The binder covers a mixed surface of loops, strand faces and a short helical stretch on the YjbR protein from Glycomyces, where hydrophobic side chains lie among charged ones and exposed backbone. It is a helical miniprotein of 91 residues. All structures and outcomes described here are computed, so the effects on binding, however plausible, remain unmeasured.

Target sequence: MGEVAAIADRIRNLIRSHPSFSEETPVEGAWVAATSAWSVNEHMAVMAREDGGLMVLVAKVDHAGFGAESGAHPIPMSARGFGGWIHVDAHGLASDGALAKWVQRGIDFAQTLPRIDDF

Starting binder sequence: SKMRRKIRKNEKARRLVVKLLKAISMHLFGKEFPPEVRELLKELVEELGVESAEEAEEVFEALVDAQNMTDDIYRMLRKEIDKLRRELFGE

A model of the two together, with the target as the first chain:
């Protein structure tokens, strides 16, 4: 069983007071190996990985800077779009403060994105 | 574009786009899309009543604009749209 489910439970505890979060069932065969994923305003914002790490979507202007933080790895993104994914290793999420920081970054960015009916 | 307006005005099309984009997000580093992504794309095209290669291209551009894609995902989506366009219109 391992510790993978623990990160998702920690995230659920953090967001239980945020009614705009929507928990998503991972798509079968997803290479990200996510155990759980969450969307805000119809945009995927945070994905909990089986290895205890996290995928977080952030603004394009923050992608390089947040991605350079210890335990974080920016995902190479195309020039198109308005944001970018960051992979945060499990050890970078050990404290509840670190986890809350990364989750809040994903919430904050997703809340700025237009809903699908505004595209 | 005409396809963006159709998506905006059609609740079922909007739900399909949301499902499709979420599924794509879970394949950030994949080399091929799972059957579910192809099926959702076909269902979206059918729901929108795409009648030309130009309209298929508008659907592609709407998805690209709505999604934060890696270069690999962009190329995989381009391939699927081109394949669907050829199957439907020979173009």
């Amino acid at each position: 069983m391992g510790e993978v489910a623990a990160i998702a439970d920690r995230i659920r505890n953090l967001i239980r007071s945020h009614p705009s979060f929507s928990e998503e069932t991972p798509v079968e065969g997803a290479w990200v190996a996510a155990t759980s994923a969450w969307s805000v305003n119809e945009h995927m914002a945070v994905m909990a990985r089986e290895d205890g790490g996290l995928m977080v979507l952030v603004a394009k202007v923050d992608h390089a800077g947040f991605g350079a933080e210890s335990g974080a790895h920016p995902i190479p993104m195309s020039a198109r779009g308005f944001g970018g994914w960051i992979h945060v290793d499990a050890h970078g999420l050990a404290s509840d403060g670190a986890l809350a920081k990364w989750v809040q970054r994903g919430i904050d960015f997703a809340q700025t994105l237009p809903r699908i009916d505004d595209f | 574009s005409k396809m963006r307006r159709k998506i905006r005005k059609n609740e079922k099309a909007r739900r399909l786009v949301v499902k499709l984009l979420k599924a794509i997000s879970m394949h950030l580093f994949g080399k091929e899309f799972p059957p579910e992504v192809r099926e959702l794309l076909k269902e979206l095209v059918e729901e929108l009543g795409v009648e030309s290669a130009e309209e298929a291209e508008e659907v592609f551009e709407a998805l690209v604009d709505a999604q934060n894609m890696t270069d690999d995902i962009y190329r995989m989506l381009r391939k699927e749209i081109d394949k669907l366009r050829r199957e439907l219109f020979g173009e």

Each design makes paired replacements in the incumbent, the best binder found up to that point, and is compared with it. Residues belong to the binder unless identified as the target's.

A design with Glu36→Met and Asp71→Asn is expected to come out level with the incumbent. Met36, in the third helix, rests against target Val27, which the glutamate only grazes. Asn71, in the fifth helix, lies along target Pro76 and Met77 and hydrogen-bonds to the backbone of target Pro76 and Ser78. Arg14 meanwhile leaves target Ile116. The added contacts bring no net gain, and the starting binder remains the incumbent.

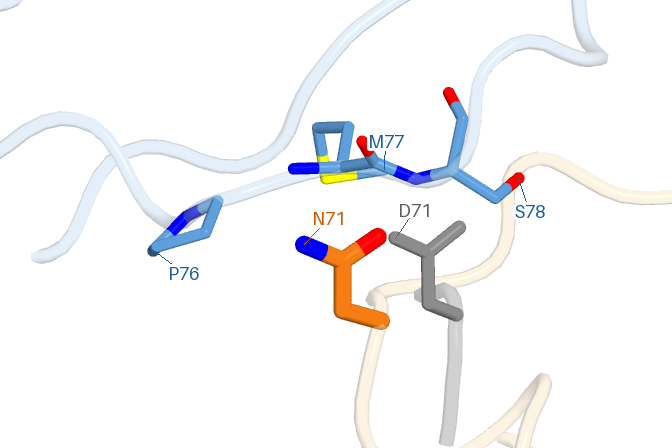
Asp71→Asn beside target Pro76, Met77 and Ser78, with the old side chain gray, the new one orange and target residues blue. Only one of the repeated predictions is pictured each time, with dashes for its possible hydrogen bonds; the text follows the consensus of the predictions, so the two can differ.

Lys22→Ile with Thr70→Ile is evaluated for its effect on binding, and the prediction is unfavorable. In the incumbent, Lys22 of the second helix forms a salt bridge with target Glu24 and leans on target Met44, while the loop residue Thr70 skims target residues 75 to 78. Isoleucine cannot pair with an acid, but the variant yields no reliable model of the complex, so neither replacement can be singled out. Both are discarded.

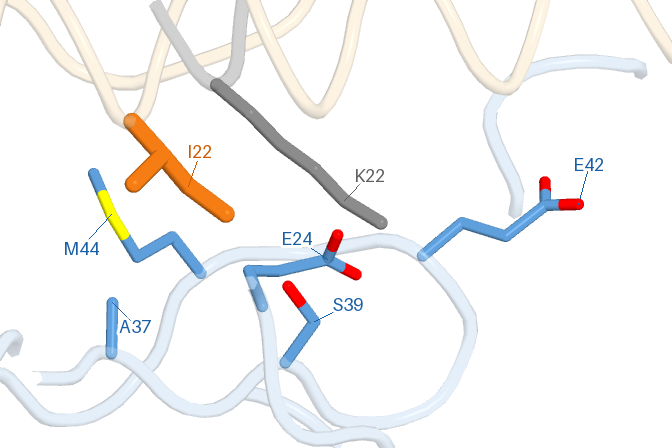
Lys22→Ile with target Glu24, Ala37, Ser39, Glu42 and Met44.

The variant carrying Ser25→Pro and Leu28→Phe is scored against the incumbent, and its predicted binding is roughly equivalent. Position 25 trades target Met44 for target Met47 and Trp85. Phe28 keeps the leucine's contacts with those same residues and extends to target Met55. This hydrophobic patch appears to accept a larger nonpolar side chain without rewarding it, and the incumbent stands.

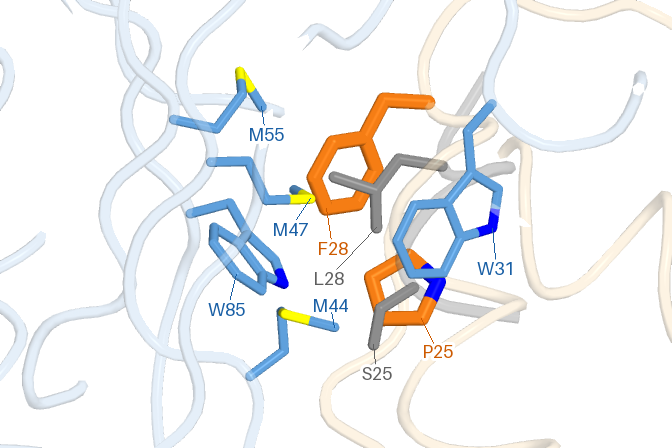
Leu28→Phe and Ser25→Pro near target Trp31, Met44, Met47, Met55 and Trp85.

Arg4→Ser with Ser25→Ala is predicted to preserve the incumbent's affinity for the target. Ser4, in the first helix, gives up the arginine's contact with target Phe119, while Ala25 sits against target Met44 as the serine does. Neither the long side chain at 4 nor the hydroxyl at 25 seems essential here. The pair is not adopted.

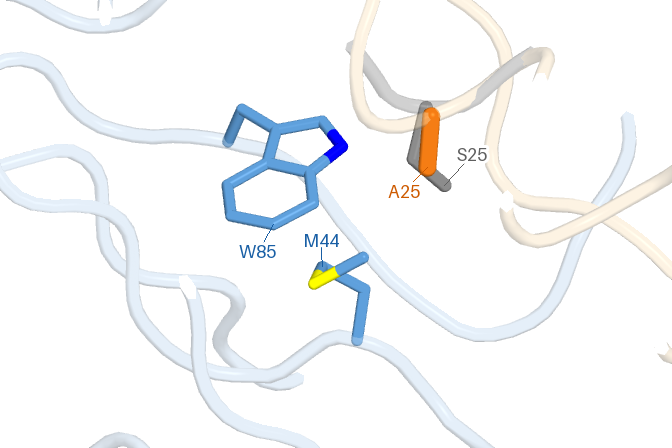
Ser25→Ala beside target Met44 and Trp85.

When Asp65→Ala and Met69→Ile are introduced, the modelled complex is about as tight as before. Ala65, in the fourth helix, loses the salt bridge to target Arg80, which suggests that this charge pair contributes little by itself. Ile69 retains the main-chain hydrogen bond to target Ser78, an interaction that needs no particular side chain. The incumbent is unchanged.

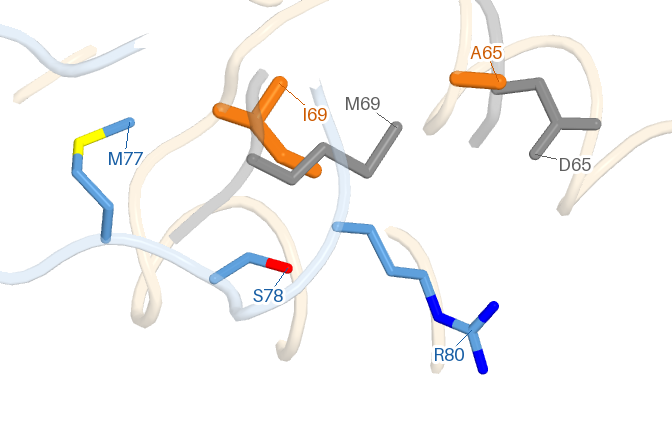
Met69→Ile and Asp65→Ala with target Met77, Ser78 and Arg80.

If Met26→Lys and Ala66→Val are tested, the design should finish even with the incumbent. Met26, at the end of the second helix, lies against target Glu24, Pro26 and Met44, whereas the lysine makes only glancing contacts. Val66 meets target Phe119 as the alanine does, and a new backbone bond from Asp71 to target Pro76 may offset some of the loss. Neither replacement is kept.

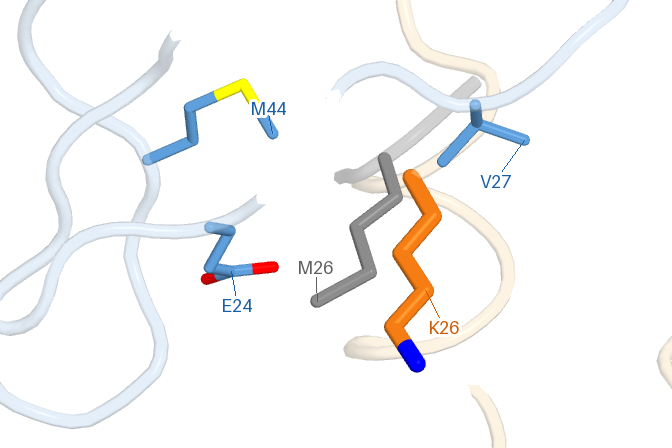
Met26→Lys near target Glu24, Val27 and Met44, with the old binder laid onto the new pose.

For Arg8→Lys with Phe29→Ser, the computed effect on binding is neutral. Lys8 keeps the arginine's hydrogen bond to the backbone of target Phe119, as suits another long, basic side chain. The loop residue Ser29 loses the phenylalanine's contact with target Ile75, while nearby His27 gains one with target Val32. The starting binder continues as the incumbent.

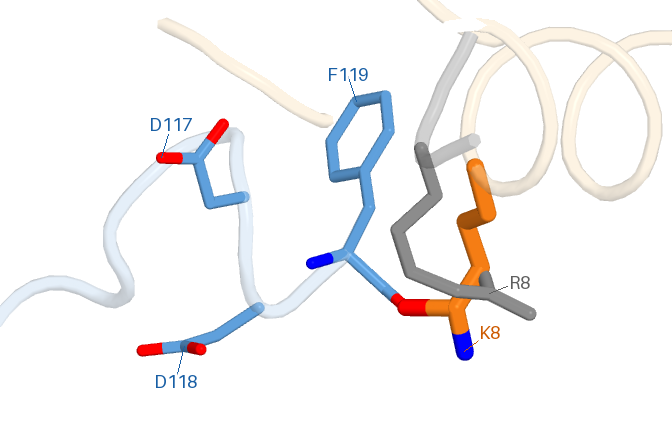
Arg8→Lys beside target Asp117, Asp118 and Phe119.

The His27→Arg and Phe29→Gln variant is predicted to bind about as well as the incumbent. Arg27 lies against target Trp31 in place of the histidine, and Gln29 leaves target Ile75 and only brushes target Val32. Lys22 gains a salt bridge with target Glu42. A polar residue at 29 again appears tolerable in this background, but the pair is not retained.

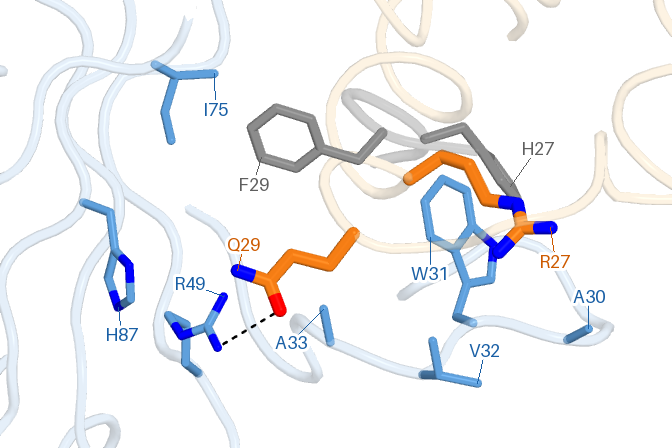
His27→Arg and Phe29→Gln among target Ala30, Trp31, Val32, Ala33, Arg49, Ile75 and His87.

Glu61→Leu with Thr70→His, compared with the incumbent, is predicted to reduce affinity. Leucine cannot make the salt bridge from Glu61, in the fourth helix, to target Arg80, and histidine puts a bulkier ring where Thr70 runs close to the target. Either might be responsible, but the binder cannot be placed with confidence and its new contacts are unknown. The design is rejected.

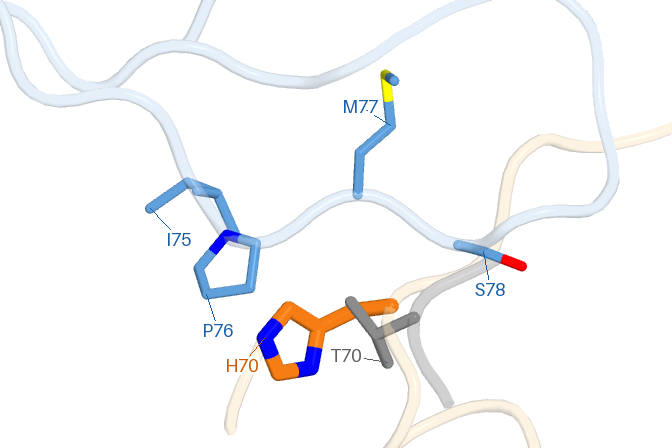
Thr70→His alongside target Ile75, Pro76, Met77 and Ser78.

When Met26→Tyr and Val64→Thr are introduced, the modelled complex is much tighter. Tyr26 settles among target Pro26, Val27, Ala30, Ala34, Ala37, Met44 and Met47, and its main chain hydrogen-bonds to that of target Trp31 and Val32. A broad, rigid ring plausibly fills this nonpolar pocket better than methionine and steadies the target loop against the binder backbone. Thr64 turns a simple contact with target Arg80 into a hydrogen bond, and Leu28 and Thr70 gain contacts with target Val32 and Met77, respectively. The larger structural change is at 26, although the replacements are not separated. This design becomes the incumbent.

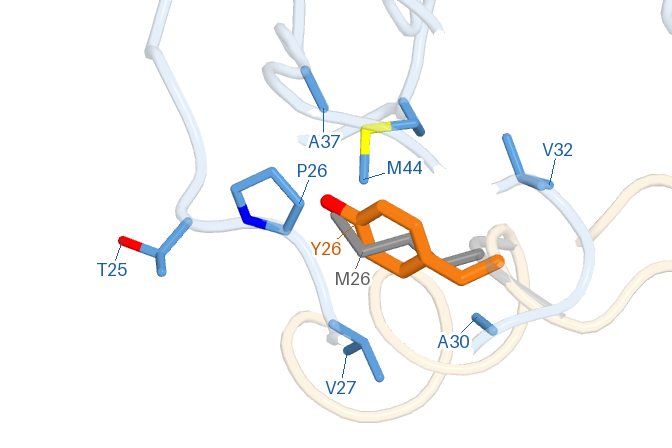
Met26→Tyr with target Thr25, Pro26, Val27, Ala30, Val32, Ala37 and Met44.

A design with Arg8→His and Met69→Tyr is expected to fall behind the new incumbent. His8 bonds to the backbone of target Asp117 instead of target Phe119. Tyr69 keeps the main-chain bond to target Ser78 but loses the methionine's contact with target Arg80. Arg14 and Val17 also leave target Ile116, so the cost may be spread over several sites. The pair is dropped.

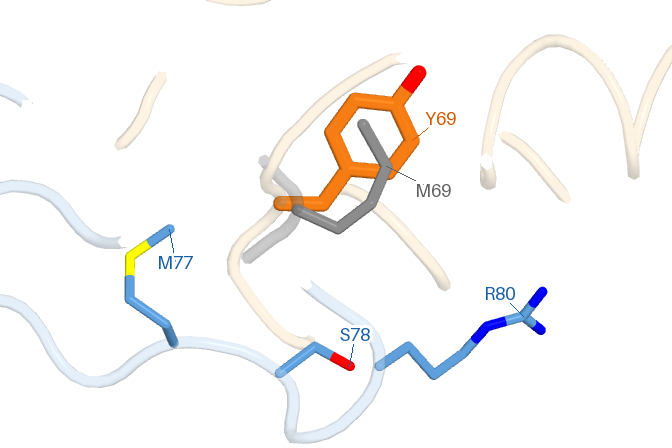
Met69→Tyr near target Met77, Ser78 and Arg80.

Phe29→Pro with Thr70→Ser is evaluated next, and the predicted effect is strongly unfavorable. In the incumbent, Phe29 contacts target Trp31 and Ile75, and Thr70 contacts target Met77. Proline restricts the loop backbone and serine lacks the threonine's methyl group, but no dependable pose emerges to show which matters. As with the earlier replacements of Thr70, a partner change confounds the result. The incumbent stays.

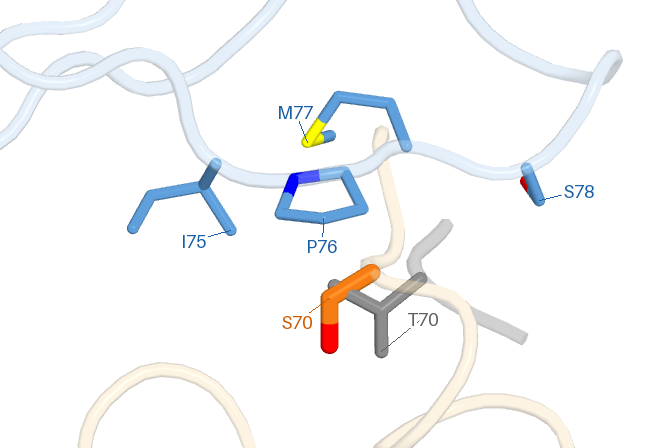
Thr70→Ser alongside target Ile75, Pro76, Met77 and Ser78.

The Arg4→Thr and Arg8→Ala variant is scored, and its computed binding is far worse than the incumbent's. Thr4 scarcely reaches target Phe119. Ala8 touches that residue but loses both the hydrogen bond to its backbone and the contact with target Asp117. Since serine at 4 and lysine at 8 are each tolerated in the starting binder, this acidic end of the target may favor at least one long, basic side chain. Both arginines are retained.

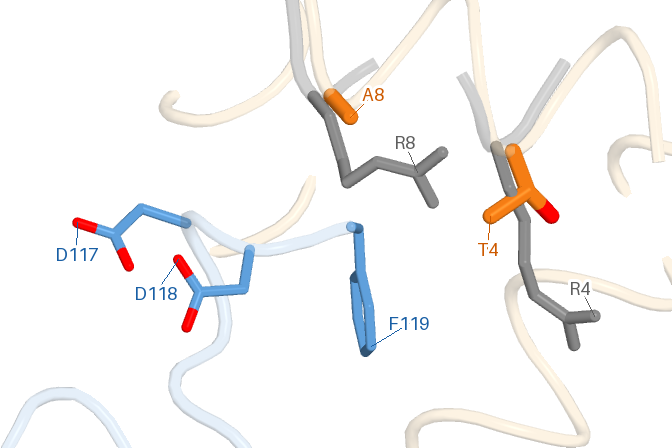
Arg8→Ala and Arg4→Thr beside target Asp117, Asp118 and Phe119.

Leu28→Tyr with Asp65→Glu is predicted to reduce affinity sharply. Leu28 nestles among target Trp31, Val32, Ile75 and Trp85, whereas Tyr28 finds no stable contact, and Tyr26 loses its backbone bond to target Trp31. Glu65 fails to keep the salt bridge with target Arg80. The earlier tolerance of Ala65 and Phe28 points tentatively to the tyrosine's hydroxyl, or to less room for a ring once Tyr26 is present. The design is set aside.

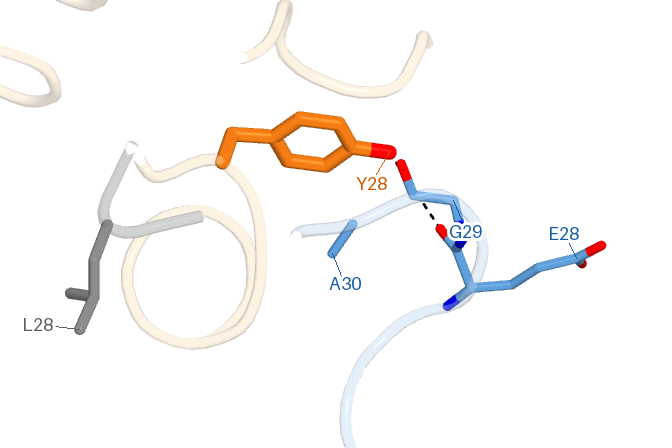
Leu28→Tyr near target Glu28, Gly29 and Ala30, with the old binder laid onto the new pose.

With Tyr26→Gln and Glu36→Asp, the modelled complex is much weaker. Of the tyrosine's contacts, Gln26 keeps only target Val27, and the backbone bonds to target Trp31 and Val32 disappear. Asp36 loses what is only a marginal contact with target Val27. The emptied pocket is the likelier cause, since a flexible amide is a poor substitute for a ring among nonpolar residues. The incumbent holds.

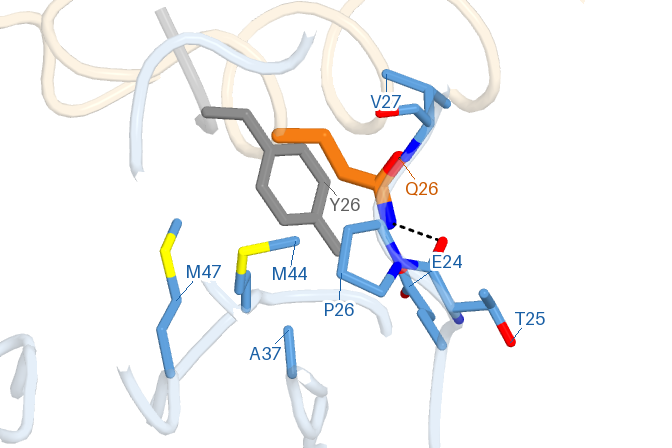
Tyr26→Gln with target Glu24, Thr25, Pro26, Val27, Ala37, Met44 and Met47.

If Tyr26→Arg and Ala62→Gly are tested, the design should trail the incumbent by a wide margin. Arg26 forms a salt bridge with target Glu24 but abandons the pocket and the backbone bonds, and the charge pair apparently cannot compensate. Gly62 grazes target Phe119 much as the alanine does, though glycine may also loosen the fourth helix. Neither is carried forward.

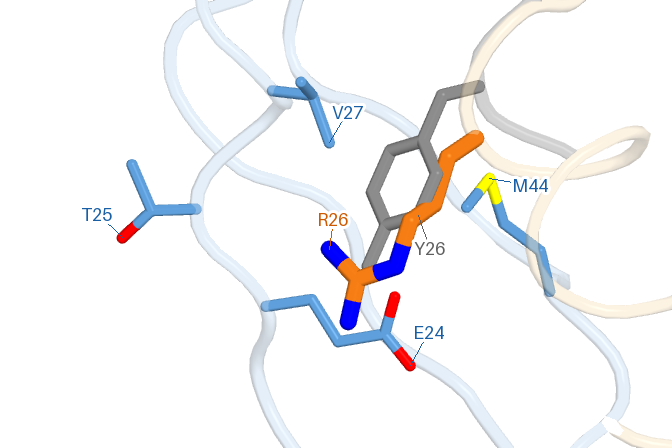
Tyr26→Arg near target Glu24, Thr25, Val27 and Met44, with the old binder laid onto the new pose.

For Val17→Ala with Tyr26→Val, the computed call is markedly unfavorable. Ala17, in the second helix, contacts target Phe119 instead of target Ile116. Val26 reaches only target Trp31 and Met47, without the backbone bonds, and Leu28 and Phe29 both lose target Trp31. Hydrophobicity alone thus seems insufficient at 26, where size and shape probably count too. The incumbent is kept.

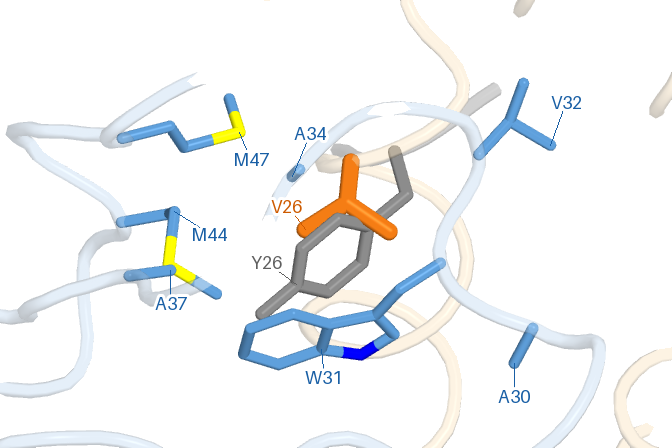
Tyr26→Val with target Ala30, Trp31, Val32, Ala34, Ala37, Met44 and Met47.

The Val17→Ile and Ser25→Asn variant is judged roughly equivalent to the incumbent in predicted binding. Asn25 rests on target Met44 as the serine does. Ile17 shifts from target Ile116 to target Phe119, as Ala17 does in the preceding design, which suggests that the loss there stems mainly from position 26. These replacements are not adopted.

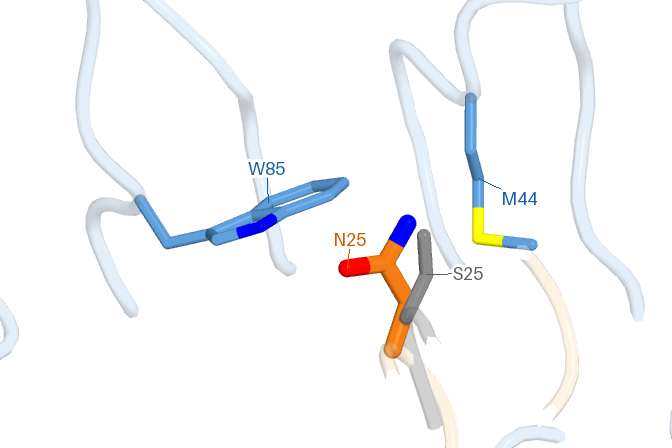
Ser25→Asn beside target Met44 and Trp85.

Tyr26→Phe with Asn68→Ser, compared with the incumbent, is predicted to enhance affinity greatly. Phe26 keeps the backbone bonds and the tyrosine's pocket contacts except that with target Ala30, and His27 gains contact with target Trp31. The loop residue Ser68 still hydrogen-bonds to the backbone of target Phe82 and Gly83, though it no longer reaches target Leu57. Removing a hydroxyl from a nonpolar pocket may help, as may a more compact side chain at 68, but the contacts change too little to explain so large a gain or to apportion it. This design becomes the incumbent.

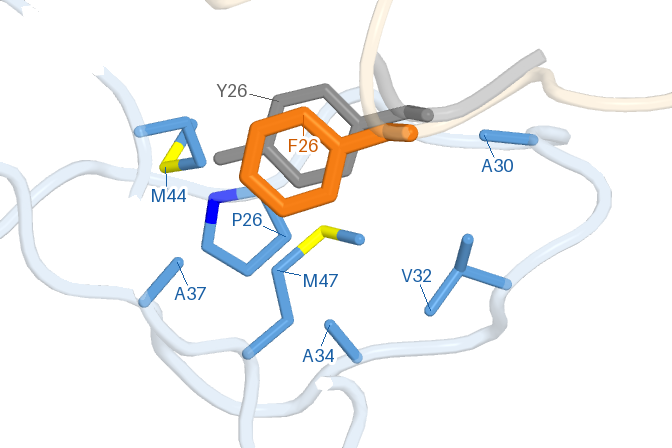
Tyr26→Phe with target Pro26, Ala30, Val32, Ala34, Ala37, Met44 and Met47.

That design is the best overall. It differs from the start by Met26→Phe, Val64→Thr and Asn68→Ser, has a confidently modelled interface and is predicted to bind far better.

Final binder sequence: SKMRRKIRKNEKARRLVVKLLKAISFHLFGKEFPPEVRELLKELVEELGVESAEEAEEVFEALTDAQSMTDDIYRMLRKEIDKLRRELFGE

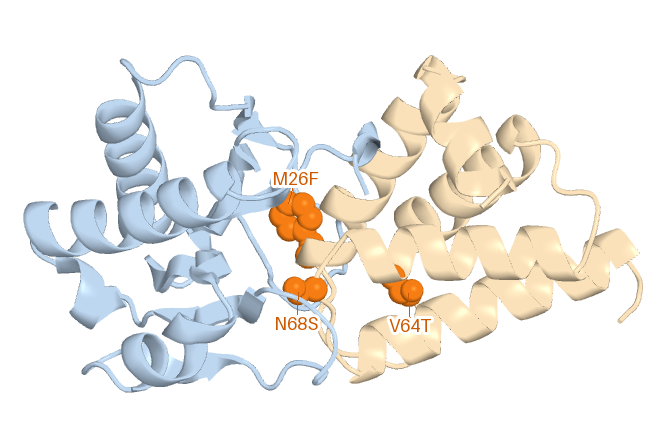
The final complex, with the target pale blue, the binder pale orange and side chains that differ from the start as orange spheres.

The predictions favor, above all, an aromatic ring at binder position 26, seated among target Pro26, Val27, Ala34, Ala37, Met44 and Met47, with its main chain bonded to target Trp31 and Val32. Beside it they favor leucine at 28, against target Ile75 and Trp85. Across the interface, they favor a small polar residue at 68 that bonds to the backbone of target Phe82 and Gly83, with the main chain of 69 paired to target Ser78. Threonine at 64 accompanies a large gain, but its bond to target Arg80 is not evident in the final model.

Long, basic side chains appear to suit positions 4 and 8, near target Asp117 and Phe119, and position 22, near target Glu24 and Glu42. Position 25 is permissive, and added contacts at 36 and 71 bring no predicted benefit. The predictions disfavor glutamine, arginine or valine in place of the ring at 26, tyrosine at 28, shortening both arginines of the first helix, and replacing Thr70, with the caution that each of these is seen only alongside another change.